Student: The target is a YraN family protein from Chitinophagaceae, or possibly one domain of it: MQQSPFTEEKVELCVLNWLANSGYHLIRRNWQHCQDNVDIIATRANRLHFIGITTKKYPDTGLSCQGMTRKKILSILQASQQYLKCNPQWKEAVVDVLTVTLIREEPADCVLTRNIQMTY

The starting minibinder is: QLDLKGKDYEIYFIKFEDYYFALVKLKDKDGTRYVFIYANGPFLWISEEYFEEFLEKYSKNVSIIKIKN

Tutor: The structures and outcomes here all come from computation, not from measurements of binding.

Student: What happens on mutating the binder's phenylalanine 54 to tryptophan? It sits in a helix, against target Leu13 and Leu16.

Tutor: This is expected to reduce affinity sharply. No reliable bound arrangement emerges, perhaps because the larger ring cannot fit against those leucines.

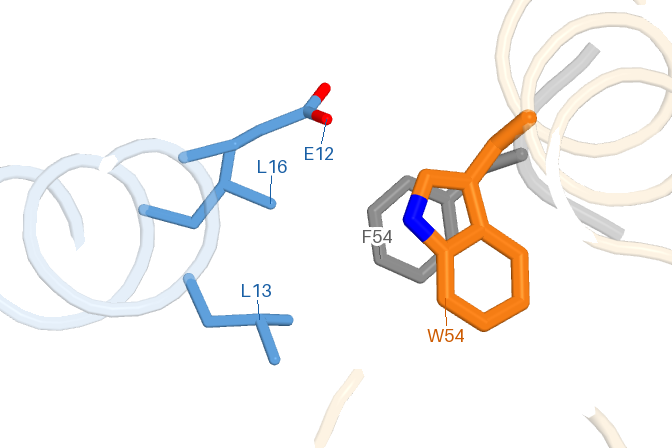
Phenylalanine 54 to tryptophan near target Glu12, Leu13 and Leu16, with the old side chain gray, the new orange and the target blue. Dashes in these pictures mark polar contacts in a single prediction; the discussion ignores those that don't recur across predictions.

Student: How about tyrosine 38 to phenylalanine with serine 47 to glycine? In the binder's loops, Tyr38 touches target Asn17, while Ser47 hydrogen-bonds to the backbones of target Leu26 and Ile27.

Tutor: The pair is expected to reduce affinity, and the binder's placement becomes uncertain. Both mutations remove a hydroxyl, and glycine may loosen the backbone pairing, but their effects cannot be separated.

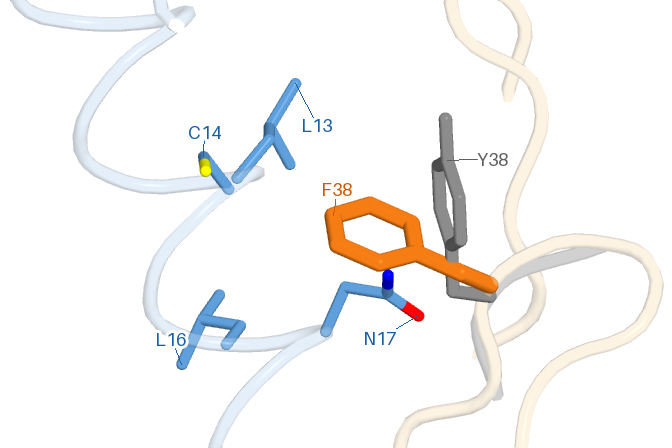
Tyrosine 38 to phenylalanine, overlaid near target Leu13, Leu16 and Asn17.

Student: And tyrosine 19 to asparagine with asparagine 61 to arginine? The strand residue Tyr19 lies against target Lys10 and Leu13; the helical Asn61 has no consistent contact.

Tutor: This variant is expected to enhance affinity and becomes the running best. Asn19 makes no lasting contact, but Arg61 forms salt bridges with target Glu8 and Glu9. A long, positive side chain plausibly suits that acidic patch, though this variant alone cannot assign the credit.

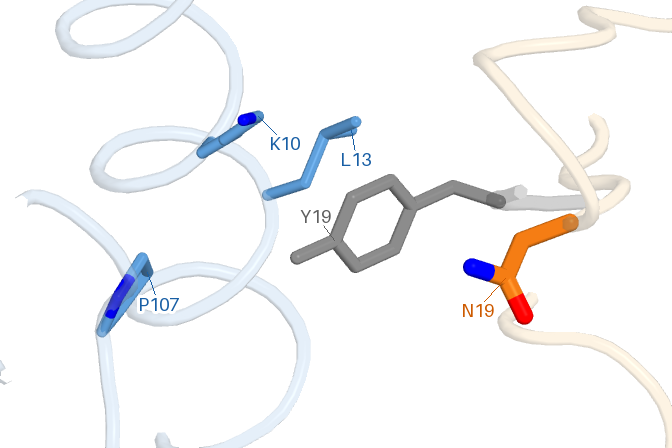
Tyrosine 19 to asparagine near target Lys10, Leu13 and Pro107.

Student: What about tryptophan 45 to asparagine with isoleucine 46 to tryptophan? The binder's Trp45 rests on target His25 and pairs backbones with target Leu26, which Ile46 also touches.

Tutor: Affinity is expected to drop steeply, with no dependable complex. Losing a ring at one position or adding bulk at the next could disturb the pairing with the target's strand.

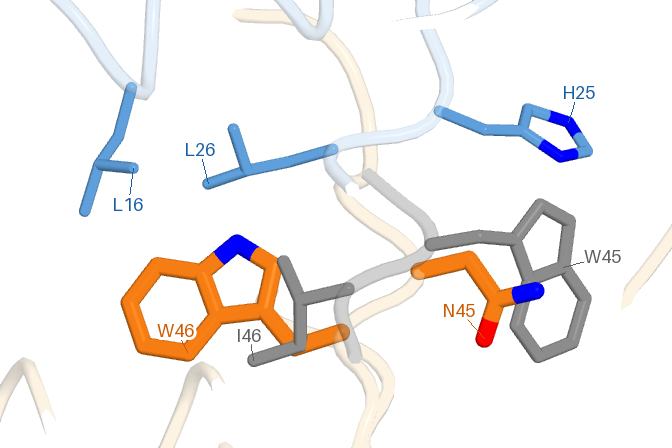
Tryptophan 45 to asparagine and isoleucine 46 to tryptophan, overlaid near target Leu16, His25 and Leu26.

Student: What does proline 42 to serine do? This loop proline sits against target Ala20 and Asn21.

Tutor: It is expected to reduce affinity greatly, leaving the docking unresolved. Proline's ring probably both stiffens the loop and covers the end of the target's helix.

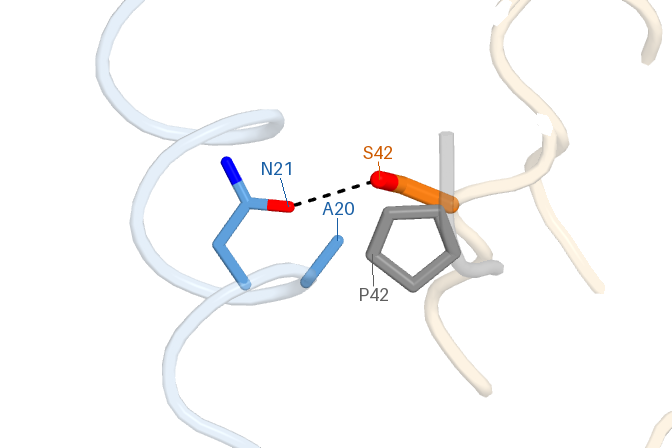
Proline 42 to serine beside target Ala20 and Asn21.

Student: Take glutamate 53 to aspartate with arginine 61 to lysine. In the binder's helix, Glu53 grazes target Arg29, and Arg61 bridges target Glu8 and Glu9.

Tutor: A large reduction in affinity is expected. The binder shifts, Asp53 has no stable contact, and Lys61 keeps only the bridge to target Glu9. Lysine may span two carboxylates less well than arginine's broad tip, though the shorter acid could also contribute.

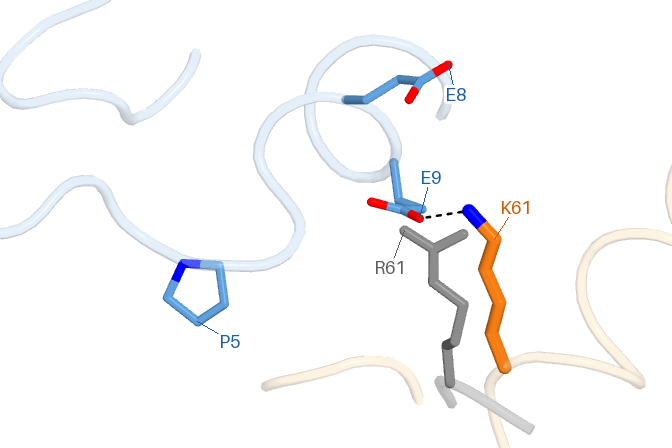
Arginine 61 to lysine near target Pro5, Glu8 and Glu9.

Student: And alanine 39 to isoleucine, in a loop with no regular target contact?

Tutor: That is expected to reduce affinity substantially, and no convincing complex forms. The contacts don't explain it; a branched side chain might distort the binder's own loop.

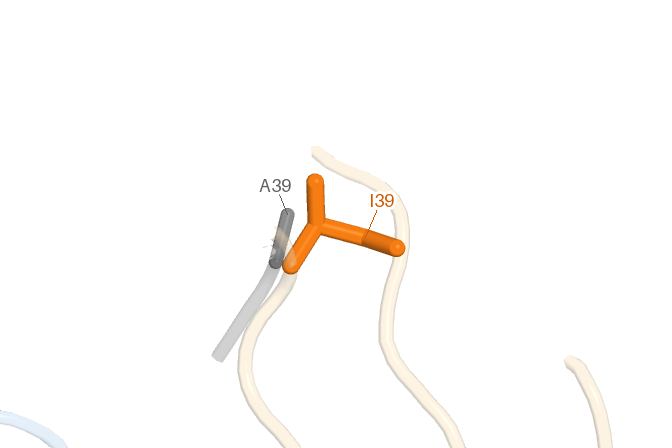
Alanine 39 to isoleucine, with no target residue close enough to draw.

Student: What of glutamate 17 to glutamine with serine 47 to asparagine? The loop residue Glu17 now forms a salt bridge with target Lys10 but lies near target Glu106, a like charge. Ser47 still holds the target's backbone.

Tutor: Together they are expected to reduce affinity markedly, with no trustworthy placement. Asparagine may be too large for serine's spot against target Ile27, but neither mutation is isolated.

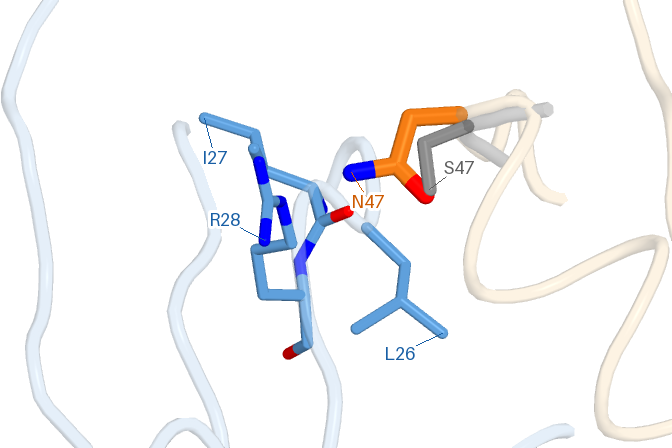
Serine 47 to asparagine, overlaid near target Leu26, Ile27 and Arg28.

Student: How does glutamate 53 to methionine fare? The glutamate only brushes target Arg29.

Tutor: Affinity is expected to fall a long way, and the bound position is unclear. So light a contact hardly explains that. Charge attraction may matter, though the earlier aspartate variant kept the charge and also fared poorly.

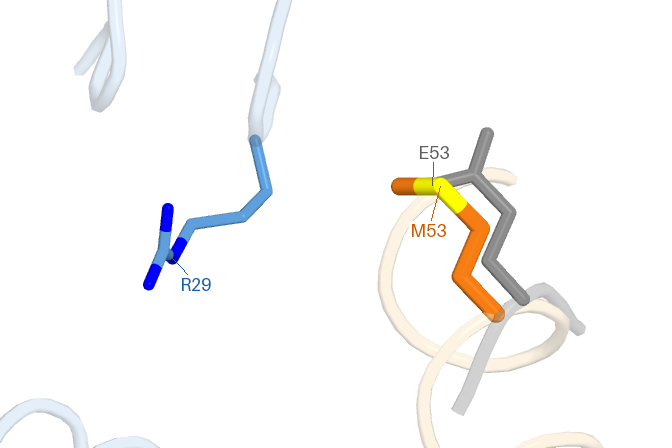
Glutamate 53 to methionine, overlaid beside target Arg29.

Student: What about phenylalanine 36 to alanine? From a binder strand, the ring presses on target Leu13 and Leu16.

Tutor: This is expected to reduce affinity severely. The binder finds no definite seat, probably because a methyl group leaves a gap over those hydrophobic leucines.

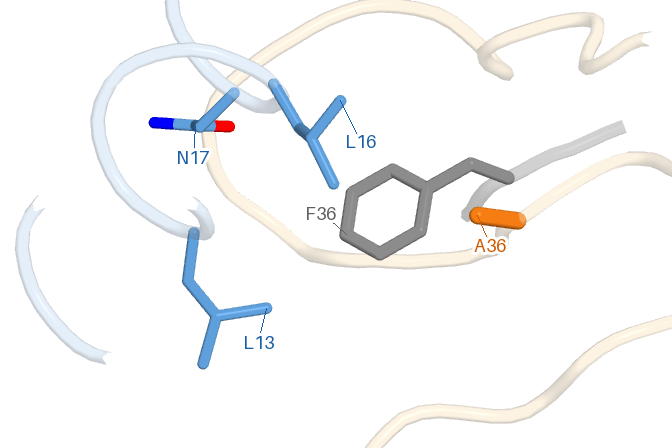
Phenylalanine 36 to alanine, overlaid near target Leu13, Leu16 and Asn17.

Student: And arginine 61 to asparagine, replacing the partner of target Glu8 and Glu9 with the starting residue?

Tutor: A major loss of affinity is expected, with no reliable docking. Short, neutral asparagine cannot make those salt bridges. This variant differs from the start only by the binder's Asn19, which suggests that Arg61 drives the earlier gain.

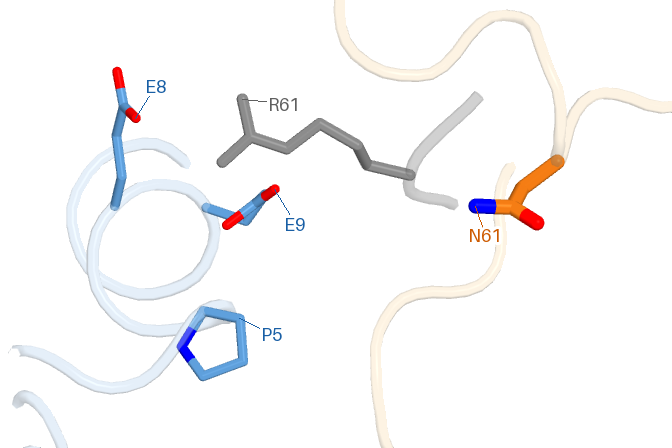
Arginine 61 to asparagine, overlaid near target Pro5, Glu8 and Glu9.

Student: What follows from tyrosine 58 to asparagine? This helical tyrosine leans on target Glu9 and Glu12.

Tutor: It is expected to reduce affinity considerably, leaving the complex ill-defined. A broad ring can cover the carbon stems of glutamates, which asparagine is probably too small to do.

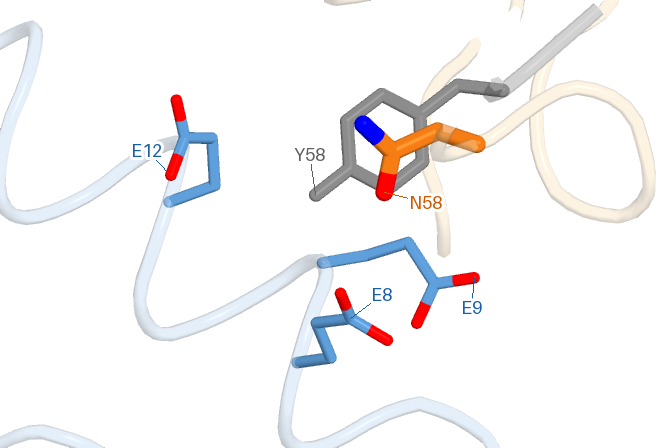
Tyrosine 58 to asparagine, overlaid near target Glu8, Glu9 and Glu12.

Student: How about glutamate 49 to proline? It lies in the binder's helix, just reaching target Arg28.

Tutor: Here affinity is expected to decline sharply, with no settled arrangement. Proline removes a charge complementary to the arginine and may strain the backbone beside the segment that pairs with the target.

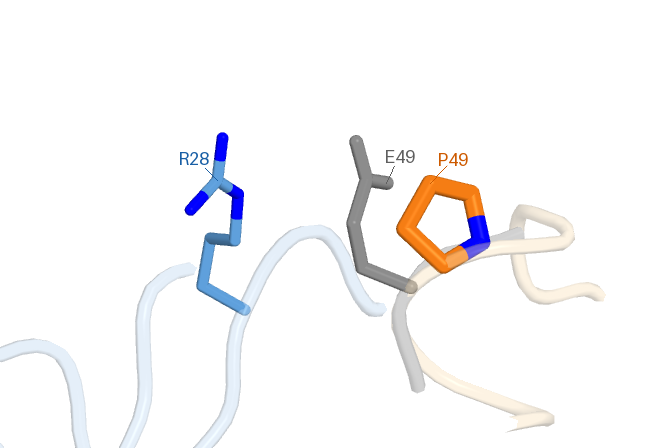
Glutamate 49 to proline, overlaid beside target Arg28.

Student: And phenylalanine 16 to tyrosine with lysine 57 to histidine? The strand residue Phe16 contacts target Phe6, Glu9, Lys10 and Leu13; the helical Lys57 forms a salt bridge with target Glu8.

Tutor: The combination is expected to reduce affinity greatly, and its placement is doubtful. The added hydroxyl may crowd a snug site, or mostly neutral histidine may forfeit the bridge.

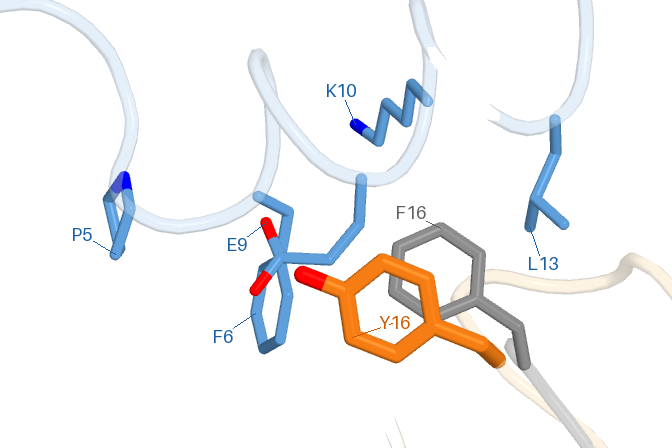
Phenylalanine 16 to tyrosine, overlaid near target Phe6, Glu9, Lys10 and Leu13.

Student: What does proline 42 to valine do at the contact with target Ala20 and Asn21?

Tutor: Much lower affinity is expected, without a credible complex. Since both polar serine and nonpolar valine fall short, proline's shape and rigidity seem to matter more than hydrophobicity alone.

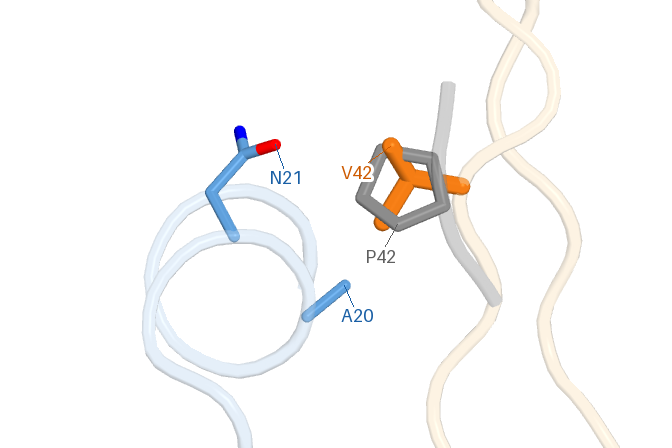
Proline 42 to valine, overlaid beside target Ala20 and Asn21.

Student: What about glutamate 17 to serine? That is the binder residue bridging target Lys10 while near target Glu106.

Tutor: This is expected to enhance affinity greatly, and it becomes the running best. Ser17 only skims target Glu9 and Lys10, while the binder's Leu44 gains contact with target His25. Relieving the repulsion may outweigh losing the salt bridge. Glutamine also removed the charge, so either its size or the accompanying mutation presumably hurt that variant.

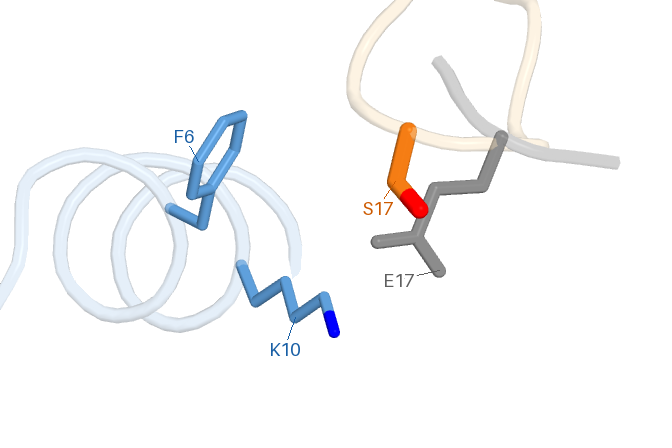
Glutamate 17 to serine near target Phe6 and Lys10.

Student: And alanine 39 to isoleucine with proline 42 to serine? Ala39 still has no consistent contact, and Pro42 rests on target Ala20 and Asn21.

Tutor: They are expected to reduce affinity heavily. Ile39 stays off the target, and Ser42 scarcely reaches proline's partners. The binder's Tyr38 trades target Leu13 for Ala20, its Phe16 gains target Leu13, and its Leu44 loses target His25. The loop probably sits differently, and each mutation was also unfavorable alone.

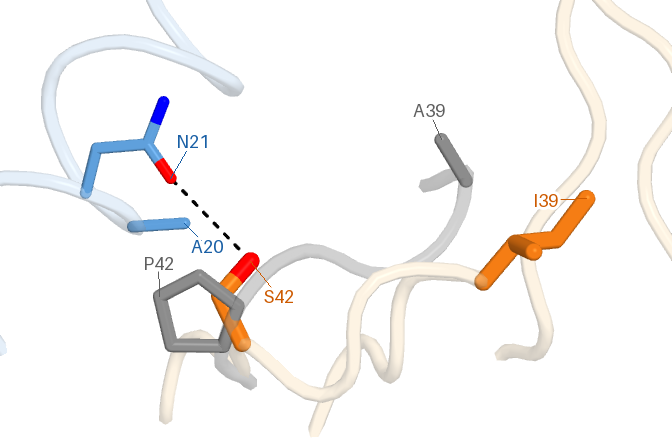
Proline 42 to serine and alanine 39 to isoleucine, with target Ala20 and Asn21.

Student: Which design is best overall?

Tutor: The one carrying tyrosine 19 to asparagine, asparagine 61 to arginine and glutamate 17 to serine. Its modelled interface is confident, and it is expected to have much higher affinity than the start: QLDLKGKDYEIYFIKFSDNYFALVKLKDKDGTRYVFIYANGPFLWISEEYFEEFLEKYSKRVSIIKIKN

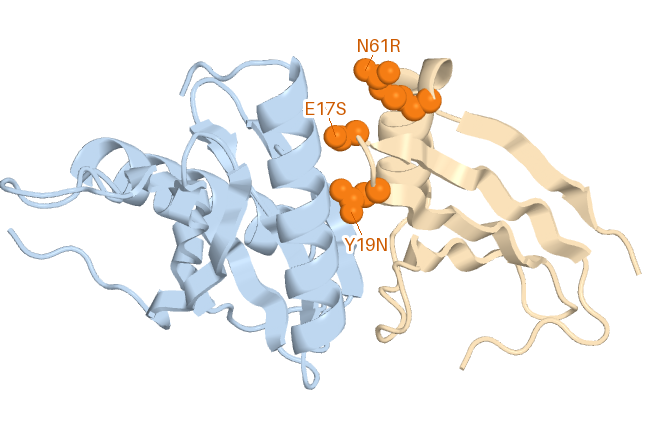
The final complex, with the target pale blue, the binder pale orange and side chains differing from the start as orange spheres.

Student: So what does this target want from a binder?

Tutor: The predictions favor hydrophobic cover for the target's helical Leu13 and Leu16, supplied by the binder's Phe21, Phe36, Tyr38, Leu44 and Tyr50. They favor a rigid proline at binder position 42, and backbone hydrogen bonds from binder Trp45 and Ser47 to target Leu26. By the target's acidic Glu9 and Glu12, they favor the binder's aromatic Phe16 and Tyr58, plus Arg61 for a salt bridge to Glu9. Binder position 17 does best small and neutral.

They disfavor shrinking the binder's Phe36 or Tyr58, enlarging its Phe54 or Ala39, and replacing its Pro42. Even the binder's lightly touching Glu49 and Glu53, facing the target's arginines, appear best kept.